Mutations in a minibinder against FimV

The binder covered a surface of the pilus assembly protein FimV, from Ectothiorhodospiraceae, made largely of helices and proline-rich loops, with arginines set among nonpolar and aromatic side chains. All structures and binding effects described here were inferred by computation, not observed.

Target sequence: MALTFTSWGTATASDIQVGRYLTATDAPAPEQVQPLQVTVQMDFPSDVRHVGSALTYLLTHSGYQLEEPAKADPAMRVLLTRPLPEVHRELGPLSLENALTTLAGPTWRLVVDPAMREISYEPRAPYAESARARGQAIEADTVRDVLAPQPPTARLYGPVQLGETLGSIAEAVSPEQPARMAAALFEANPHAFFPANAPNPNQLRTGAELEIPSDEVAARYAPSRARSILRGDQ

Starting binder, 74 residues: NNLDLDAIELQLEDGEIVTAAEALDSEDSEKANYLEMYFEVNGYDDLAAEMQDVIYKYDDEEEKFKILKALLKQ

Folding the sequences together gives this model.
């Protein structure tokens, strides 16, 4: 009994000192308050190339959707068809609402309809008429193509930095299923692991470039198969 | 690029009018935001995205505006 309490540290979690940096763990989770207050962390794949595509990607599974552009003020088409600035390709951690605001930049105002679970954007007043006029010139088919799901393309990660592991990369790119993603990453990238003739999932090469399987591909790995692959039992 | 920065006029939310050249000399991020918006509404989409990259990447206003000037005063 006394041996188990030598730490008095109480919490096997021992996150109490880390807790001063994680005060959020002492507060209600954001999704218990409102969906737009949920913390997100996003790294958009390279095939997400426009602000509109990034917004659709970010809103996936949120319960919110972008107001249909054909119904919305045409000014919003200007925002949606804008190339995604590279600085915004990696977002967070921040609230979903703040991510939606950041993607649009400071000259667009986020408009939320909680009843319809819709979002839209309005330009700053001095440019509202100019944005509407330009948006009207953007064809609906162009906007639809920007927002349409793209064919799957290989996502790339790399070069692998010193200290990164298969597990850490898998957790970063697929936090909801890191073990399955680790297995999928390993099988997709045998060139990235030593030795070449019998790759070891624990020997990731610094400097390698990885093709990242889709979350759907990773989800097809049964948990027992993923464990077997990562132990090298194949 | 062939932009005439003295000819580009920006209307700010308070009604003030400044040129793009004045906005770039101001080291005022709000004026840079309005210049970026000018490019959005006038079809300079790639330039607008490049400006936003700089605006969000650099915290130091002096360095940010040095880079913005280099981007636009060609």
């Amino acid at each position: 009994m006394a041996l188990t309490f030598t730490s008095w540290g109480t919490a096997t979690a021992s996150d109490i000192q880390v807790g001063r940096y994680l005060t959020a763990t002492d507060a209600p989770a954001p999704e218990q308050v409102q969906p737009l207050q949920v913390t997100v962390q996003m790294d958009f794949p390279s095939d997400v190339r426009h602000v509109g595509s990034a917004l659709t990607y970010l809103l996936t599974h949120s319960g919110y959707q972008l107001e249909e552009p054909a119904k919305a003020d045409p000014a919003m088409r200007v925002l949606l068809t804008r190339p995604l600035p590279e600085v915004h390709r990696e977002l967070g951690p921040l609230s979903l609402e703040n991510a939606l605001t950041t993607l649009a930049g400071p000259t667009w105002r986020l408009v939320v309809d909680p009843a319809m679970r819709e979002i839209s954007y309005e330009p700053r007043a001095p440019y509202a008429e100019s944005a509407r006029a330009r948006g009207q010139a953007i064809e609906a088919d162009t906007v639809r193509d920007v927002l349409a799901p793209q064919p799957p393309t290989a996502r790339l990660y790399g070069p692998v930095q010193l200290g990164e592991t298969l597990g850490s990369i898998a957790e970063a790119v697929s936090p909801e299923q890191p073990a399955r993603m680790a297995a999928a990453l390993f099988e997709a990238n045998p060139h990235a692991f030593f030795p070449a003739n019998a790759p070891n999932p624990n020997q990731l090469r610094t400097g390698a470039e990885l093709e990242i399987p889709s979350d759907e591909v990773a989800a097809r790995y049964a948990p027992s198969r993923a464990r077997s692959i990562l132990r090298g039992d194949q | 690029n062939n932009l005439d920065l003295d000819a580009i006029e920006l209307q700010l939310e308070d009604g003030e009018i400044v040129t793009a050249a004045e906005a770039l000399d101001s080291e005022d991020s709000e004026k840079a935001n309005y210049l970026e918006m000018y490019f959005e509404v006038n079809g300079y989409d790639d330039l607008a995205a490049e400006m936003q990259d700089v605006i969000y990447k650099y915290d130091d206003e002096e360095e940010k505006f040095k880079i913005l000037k280099a981007l636009l005063k060609q």

The binder's helix 2 lay against target Pro106, Thr107, Trp108 and Tyr127, while helix 3 covered target Pro83, Pro85, Val87 and His88. Acidic binder residues paired with target Arg82, Arg124 and Arg134. Each variant was compared with the baseline, the best design up to that point.

1. With Tyr56Phe, predicted binding was essentially unchanged from the baseline. Either ring at this helix 3 position rested on target Val87, His88 and Pro106, suggesting that the hydroxyl added little. The binder kept Tyr56.

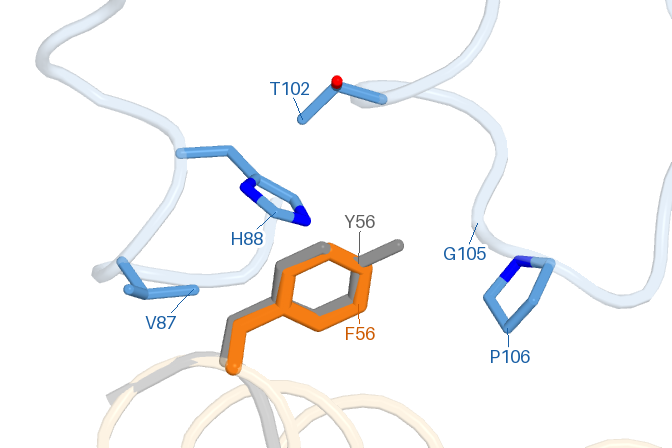
Tyr56Phe near target Val87, His88 and Pro106, with the old side chain gray, the new one orange and target residues blue. In every panel, a dashed line is a polar contact in that particular model; only those that persist from model to model count as bonds in the text.

2. Once Leu12Phe was made, the binder was predicted to grip far more loosely. Its Leu12, in strand 1, had only grazed target Pro126, and the variant could not be placed reliably on the target. So marginal a contact did not explain the loss.

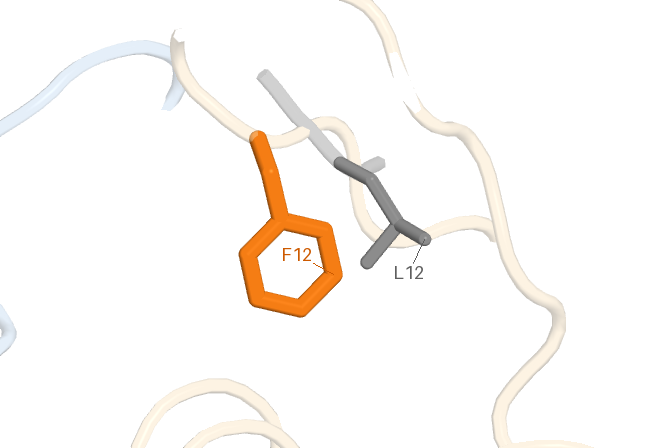
Leu12Phe, with no target residue near enough to draw.

3. All told, the Met37Phe variant bound far more weakly in the model. In helix 2, methionine had fitted against target Thr107, Trp108, Pro123 and Tyr127; phenylalanine lost Pro123 but kept the others. A rigid ring probably suited this niche less well than a flexible chain.

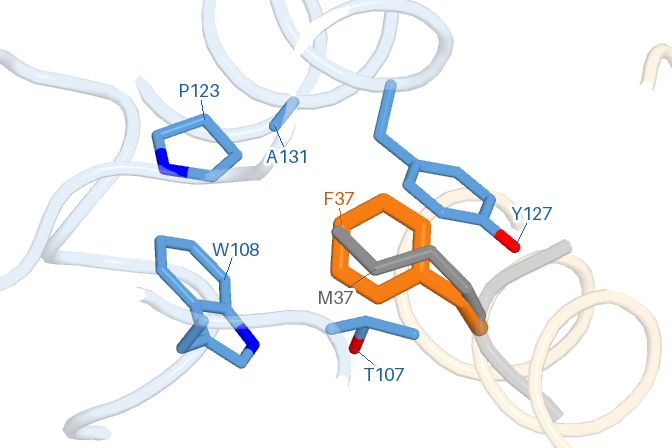
Met37Phe among target Thr107, Trp108, Pro123 and Tyr127.

4. The Glu40Tyr variant was predicted to engage the target far less strongly than the baseline. This helix 2 glutamate had formed a salt bridge with target Arg82 and a hydrogen bond to Trp108. Tyrosine lost both, lying against target Arg82 and Pro83 with a backbone hydrogen bond to Arg134. Binder Met37, Ala49 and Gln52 also lost contacts, as though the bulky ring had shifted the interface.

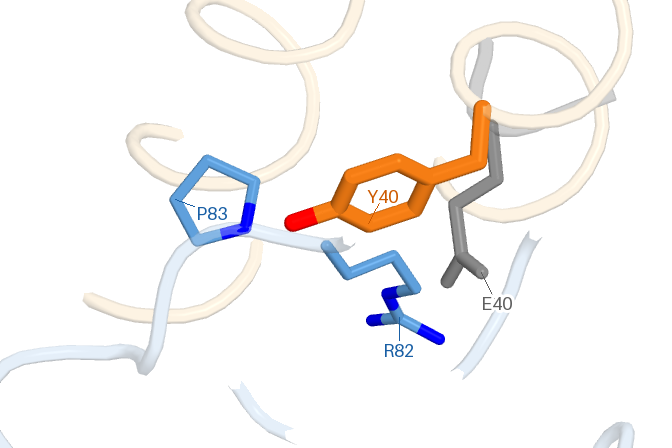
Glu40Tyr beside target Arg82 and Pro83, with the old binder superposed on the new pose.

5. For Glu13Ser + Glu40Val, predicted binding stayed about level. Binder loop residue 13 lost its salt bridge to target Arg124. Valine gave up the glutamate's polar side-chain contacts, but still touched target Arg82 and made a backbone hydrogen bond to Arg134. Those salt bridges appeared dispensable, although a new contact between binder Tyr38 and target Tyr127 may have compensated. Neither mutation was kept.

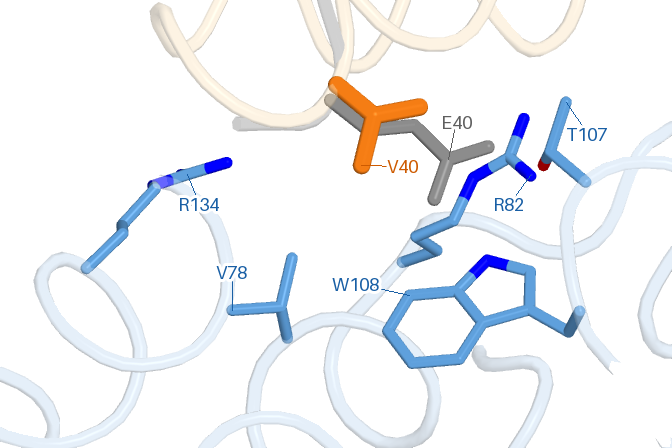
Glu40Val near target Arg82, Trp108 and Arg134.

6. Once Leu10Ile + Asp53Asn was introduced, the binder was expected to grip more tightly, and this became the baseline. Its residue 10, in strand 1, only brushed target Tyr127 before and after. In helix 3, asparagine preserved the hydrogen bonds to the backbone of target Glu86 and Val87, while its packing moved from Pro85 and Glu86 to Pro85 and Val87. Binder Gln11 and Tyr38 gained contacts with target Tyr127, as did binder Tyr34 with target Thr107. Removing a negative charge beside target Glu86 may have helped, but neither mutation was tested alone.

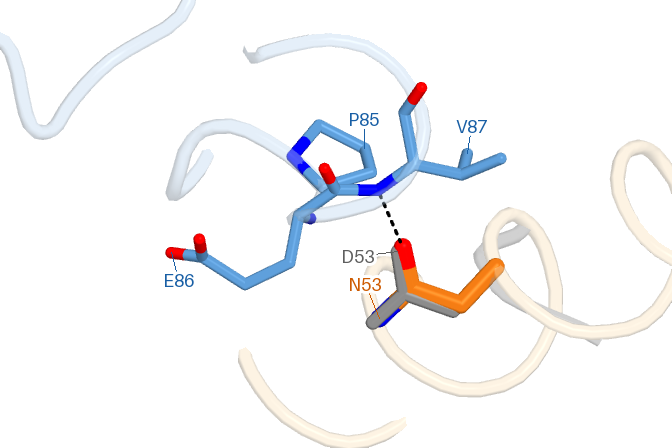
Asp53Asn beside target Pro85, Glu86 and Val87.

7. Overall, the Tyr34Met variant bound more strongly in the model and was carried forward. The helix 2 tyrosine had touched target Thr107, Arg124, Pro126 and Tyr127, whereas methionine touched only Arg124. Binder Glu30 recovered its original salt bridge with that arginine, and binder Tyr56 reached target Gly105. The slimmer side chain perhaps let the helices seat better.

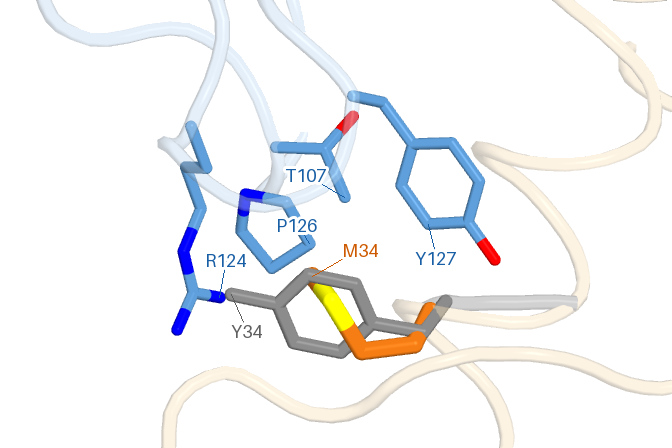
Tyr34Met near target Thr107, Arg124, Pro126 and Tyr127.

8. The Asn33Asp + Asp59Glu variant was predicted to engage the target about as strongly as the baseline, which was retained. Binder residue 33, in helix 2, leaned on target Pro106 as either amide or acid. Binder loop residue 59 had no lasting target contact in either form.

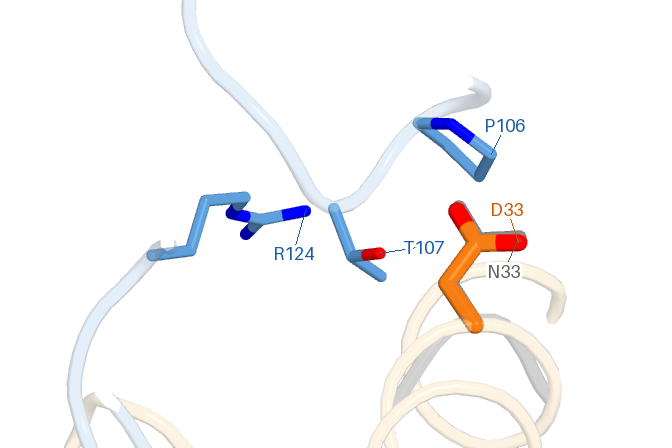
Asn33Asp near target Pro106, Thr107 and Arg124.

9. With Glu61Pro, computed binding remained much the same. Neither side chain at this helix 4 position contacted the target consistently, and the proline was not adopted.

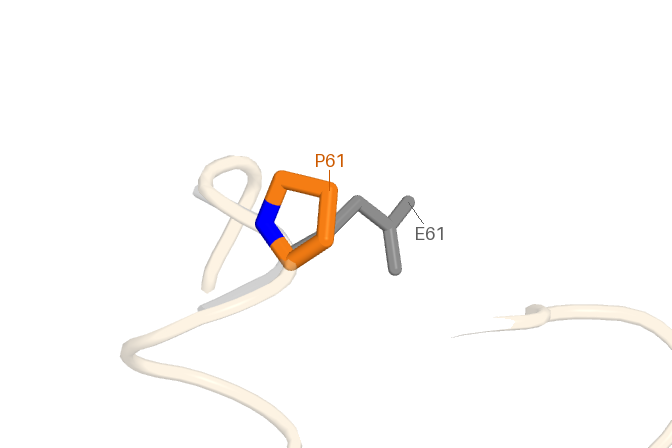
Glu61Pro, with no target residue within drawing range.

10. Once Asn33Asp was made alone, the predicted grip again roughly matched the baseline. The similarly shaped aspartate still met target Pro106, so charge seemed to matter little here. Asparagine stayed.

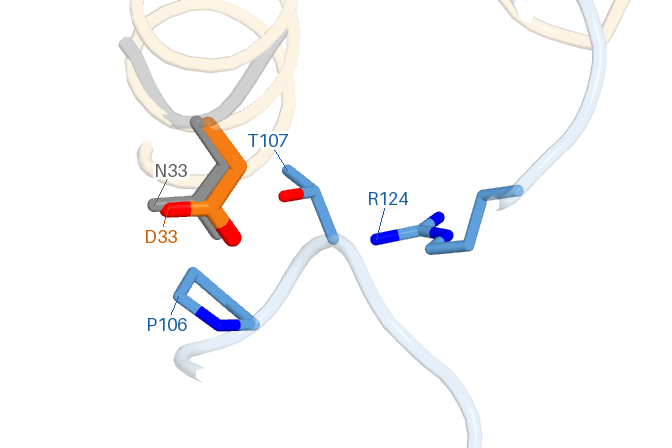
Asn33Asp alongside target Pro106, Thr107 and Arg124.

11. All told, the Glu36Tyr + Ala48Thr variant was predicted to bind far more weakly. Binder Glu36, in helix 2, had formed a salt bridge with target Arg82, while binder Ala48, in helix 3, had no stable target contact. The variant's position on the target was uncertain, so its contacts could not be read, and this pair alone could not show which mutation was responsible.

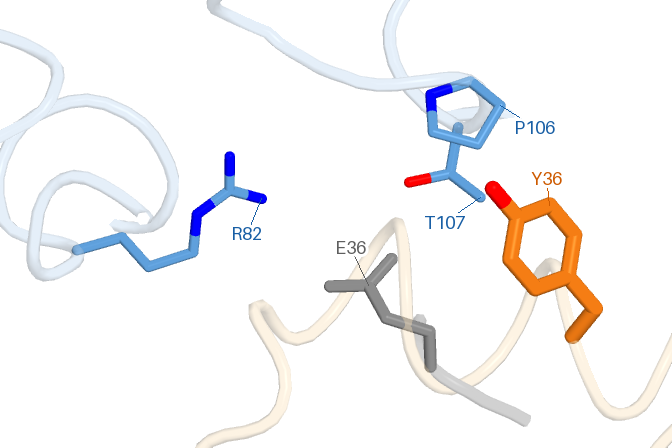
Glu36Tyr near target Arg82, Pro106 and Thr107, with the variant superposed on the earlier design's pose.

12. The Glu36Tyr + Met37Gln variant engaged the target far less strongly in the model. Tyrosine traded the salt bridge with target Arg82 for packing against Thr107. Glutamine kept target Thr107 and Tyr127 and hydrogen-bonded to the Arg124 backbone, but lost Trp108 and Pro123. Binder Tyr56 also left target Gly105 and Pro106. Taken by itself, the result could have reflected either lost charge pairing or lost nonpolar packing.

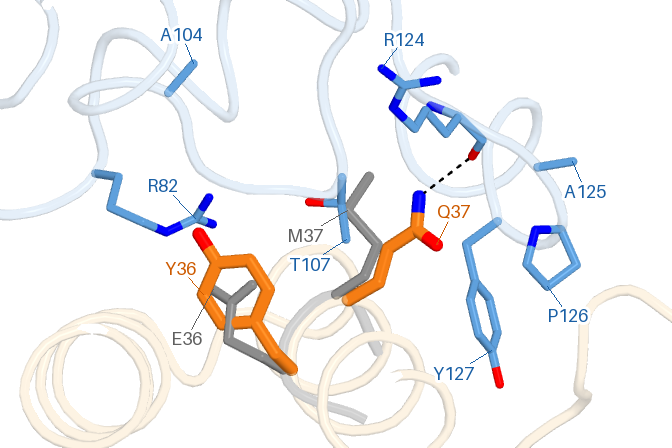
Glu36Tyr + Met37Gln near target Arg82, Thr107, Arg124 and Tyr127.

13. For Met37Gln + Lys73Glu, predicted binding was about unchanged, and the baseline stood. Glutamine again lost target Trp108 and Pro123 while keeping Thr107 and Tyr127, now with a hydrogen bond to the Thr107 backbone. Binder Glu40 shifted its packing from target Arg82 to Val78 and Trp108, possibly compensating. Binder loop residue 73 made no persistent target contact either way. Glutamine thus seemed tolerable, pointing to Glu36Tyr as the preceding variant's problem.

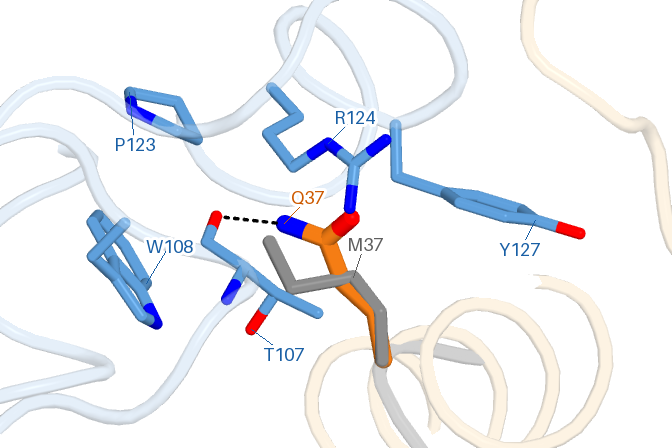
Met37Gln among target Thr107, Trp108, Pro123 and Tyr127.

14. Once Glu36Tyr was made alone, the binder was predicted to grip far more loosely. Tyrosine hydrogen-bonded to target Arg82 and touched Thr107, but the salt bridge was gone. Packing was also lost between binder Met37 and target Trp108, and between binder Glu40 and target Arg82. This mutation sufficed for a large loss, probably through missing charge, added bulk or both.

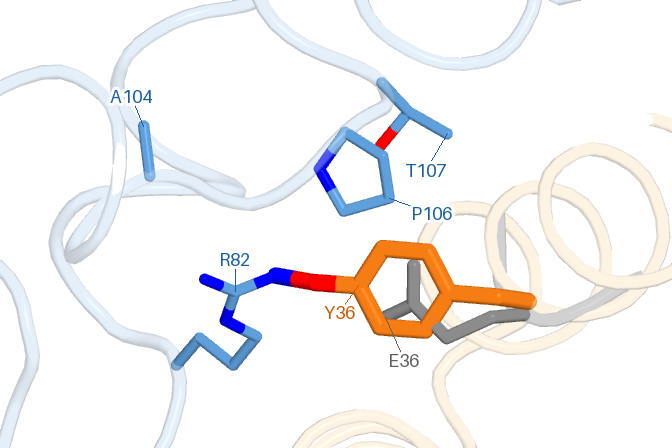
Glu36Tyr beside target Arg82, Ala104, Pro106 and Thr107.

15. Overall, the Ala70Asp variant bound much as the baseline did in the model. Neither residue at this helix 4 position had a sustained target contact, and alanine was retained.

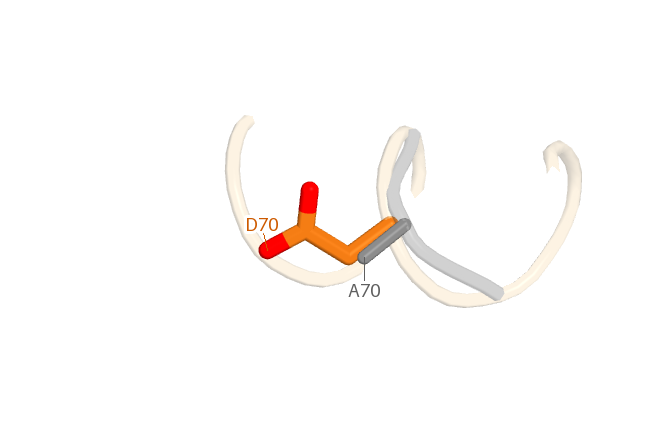
Ala70Asp, with no target residue close enough to show.

The best design was variant 7, carrying Leu10Ile + Tyr34Met + Asp53Asn. It was predicted to bind far better than the starting design, with a confidently modelled interface.

Final sequence: NNLDLDAIEIQLEDGEIVTAAEALDSEDSEKANMLEMYFEVNGYDDLAAEMQNVIYKYDDEEEKFKILKALLKQ

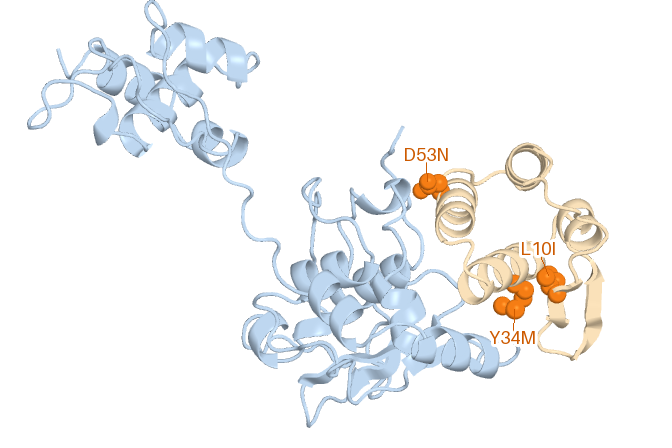
The final complex, with the target pale blue, the binder pale orange and the side chains changed from the start as orange spheres.

The predictions favored an interface carried by binder helices 2 and 3. In helix 2, they preferred Glu36 facing target Arg82, methionine over tyrosine at 34 against target Arg124, and a flexible chain at 37, methionine or apparently glutamine, against target Thr107 and Tyr127. In helix 3, they accepted either tyrosine or phenylalanine at 56 and favored neutral Asn53 beside target Glu86, at least together with binder Ile10. Binder Val41, Asp45 and Gln52 supplied packing, a salt bridge and a hydrogen bond respectively, but were never varied. The clearest thing to avoid was a new aromatic ring at binder position 12, 36, 37 or 40, where each one tried sharply weakened predicted binding.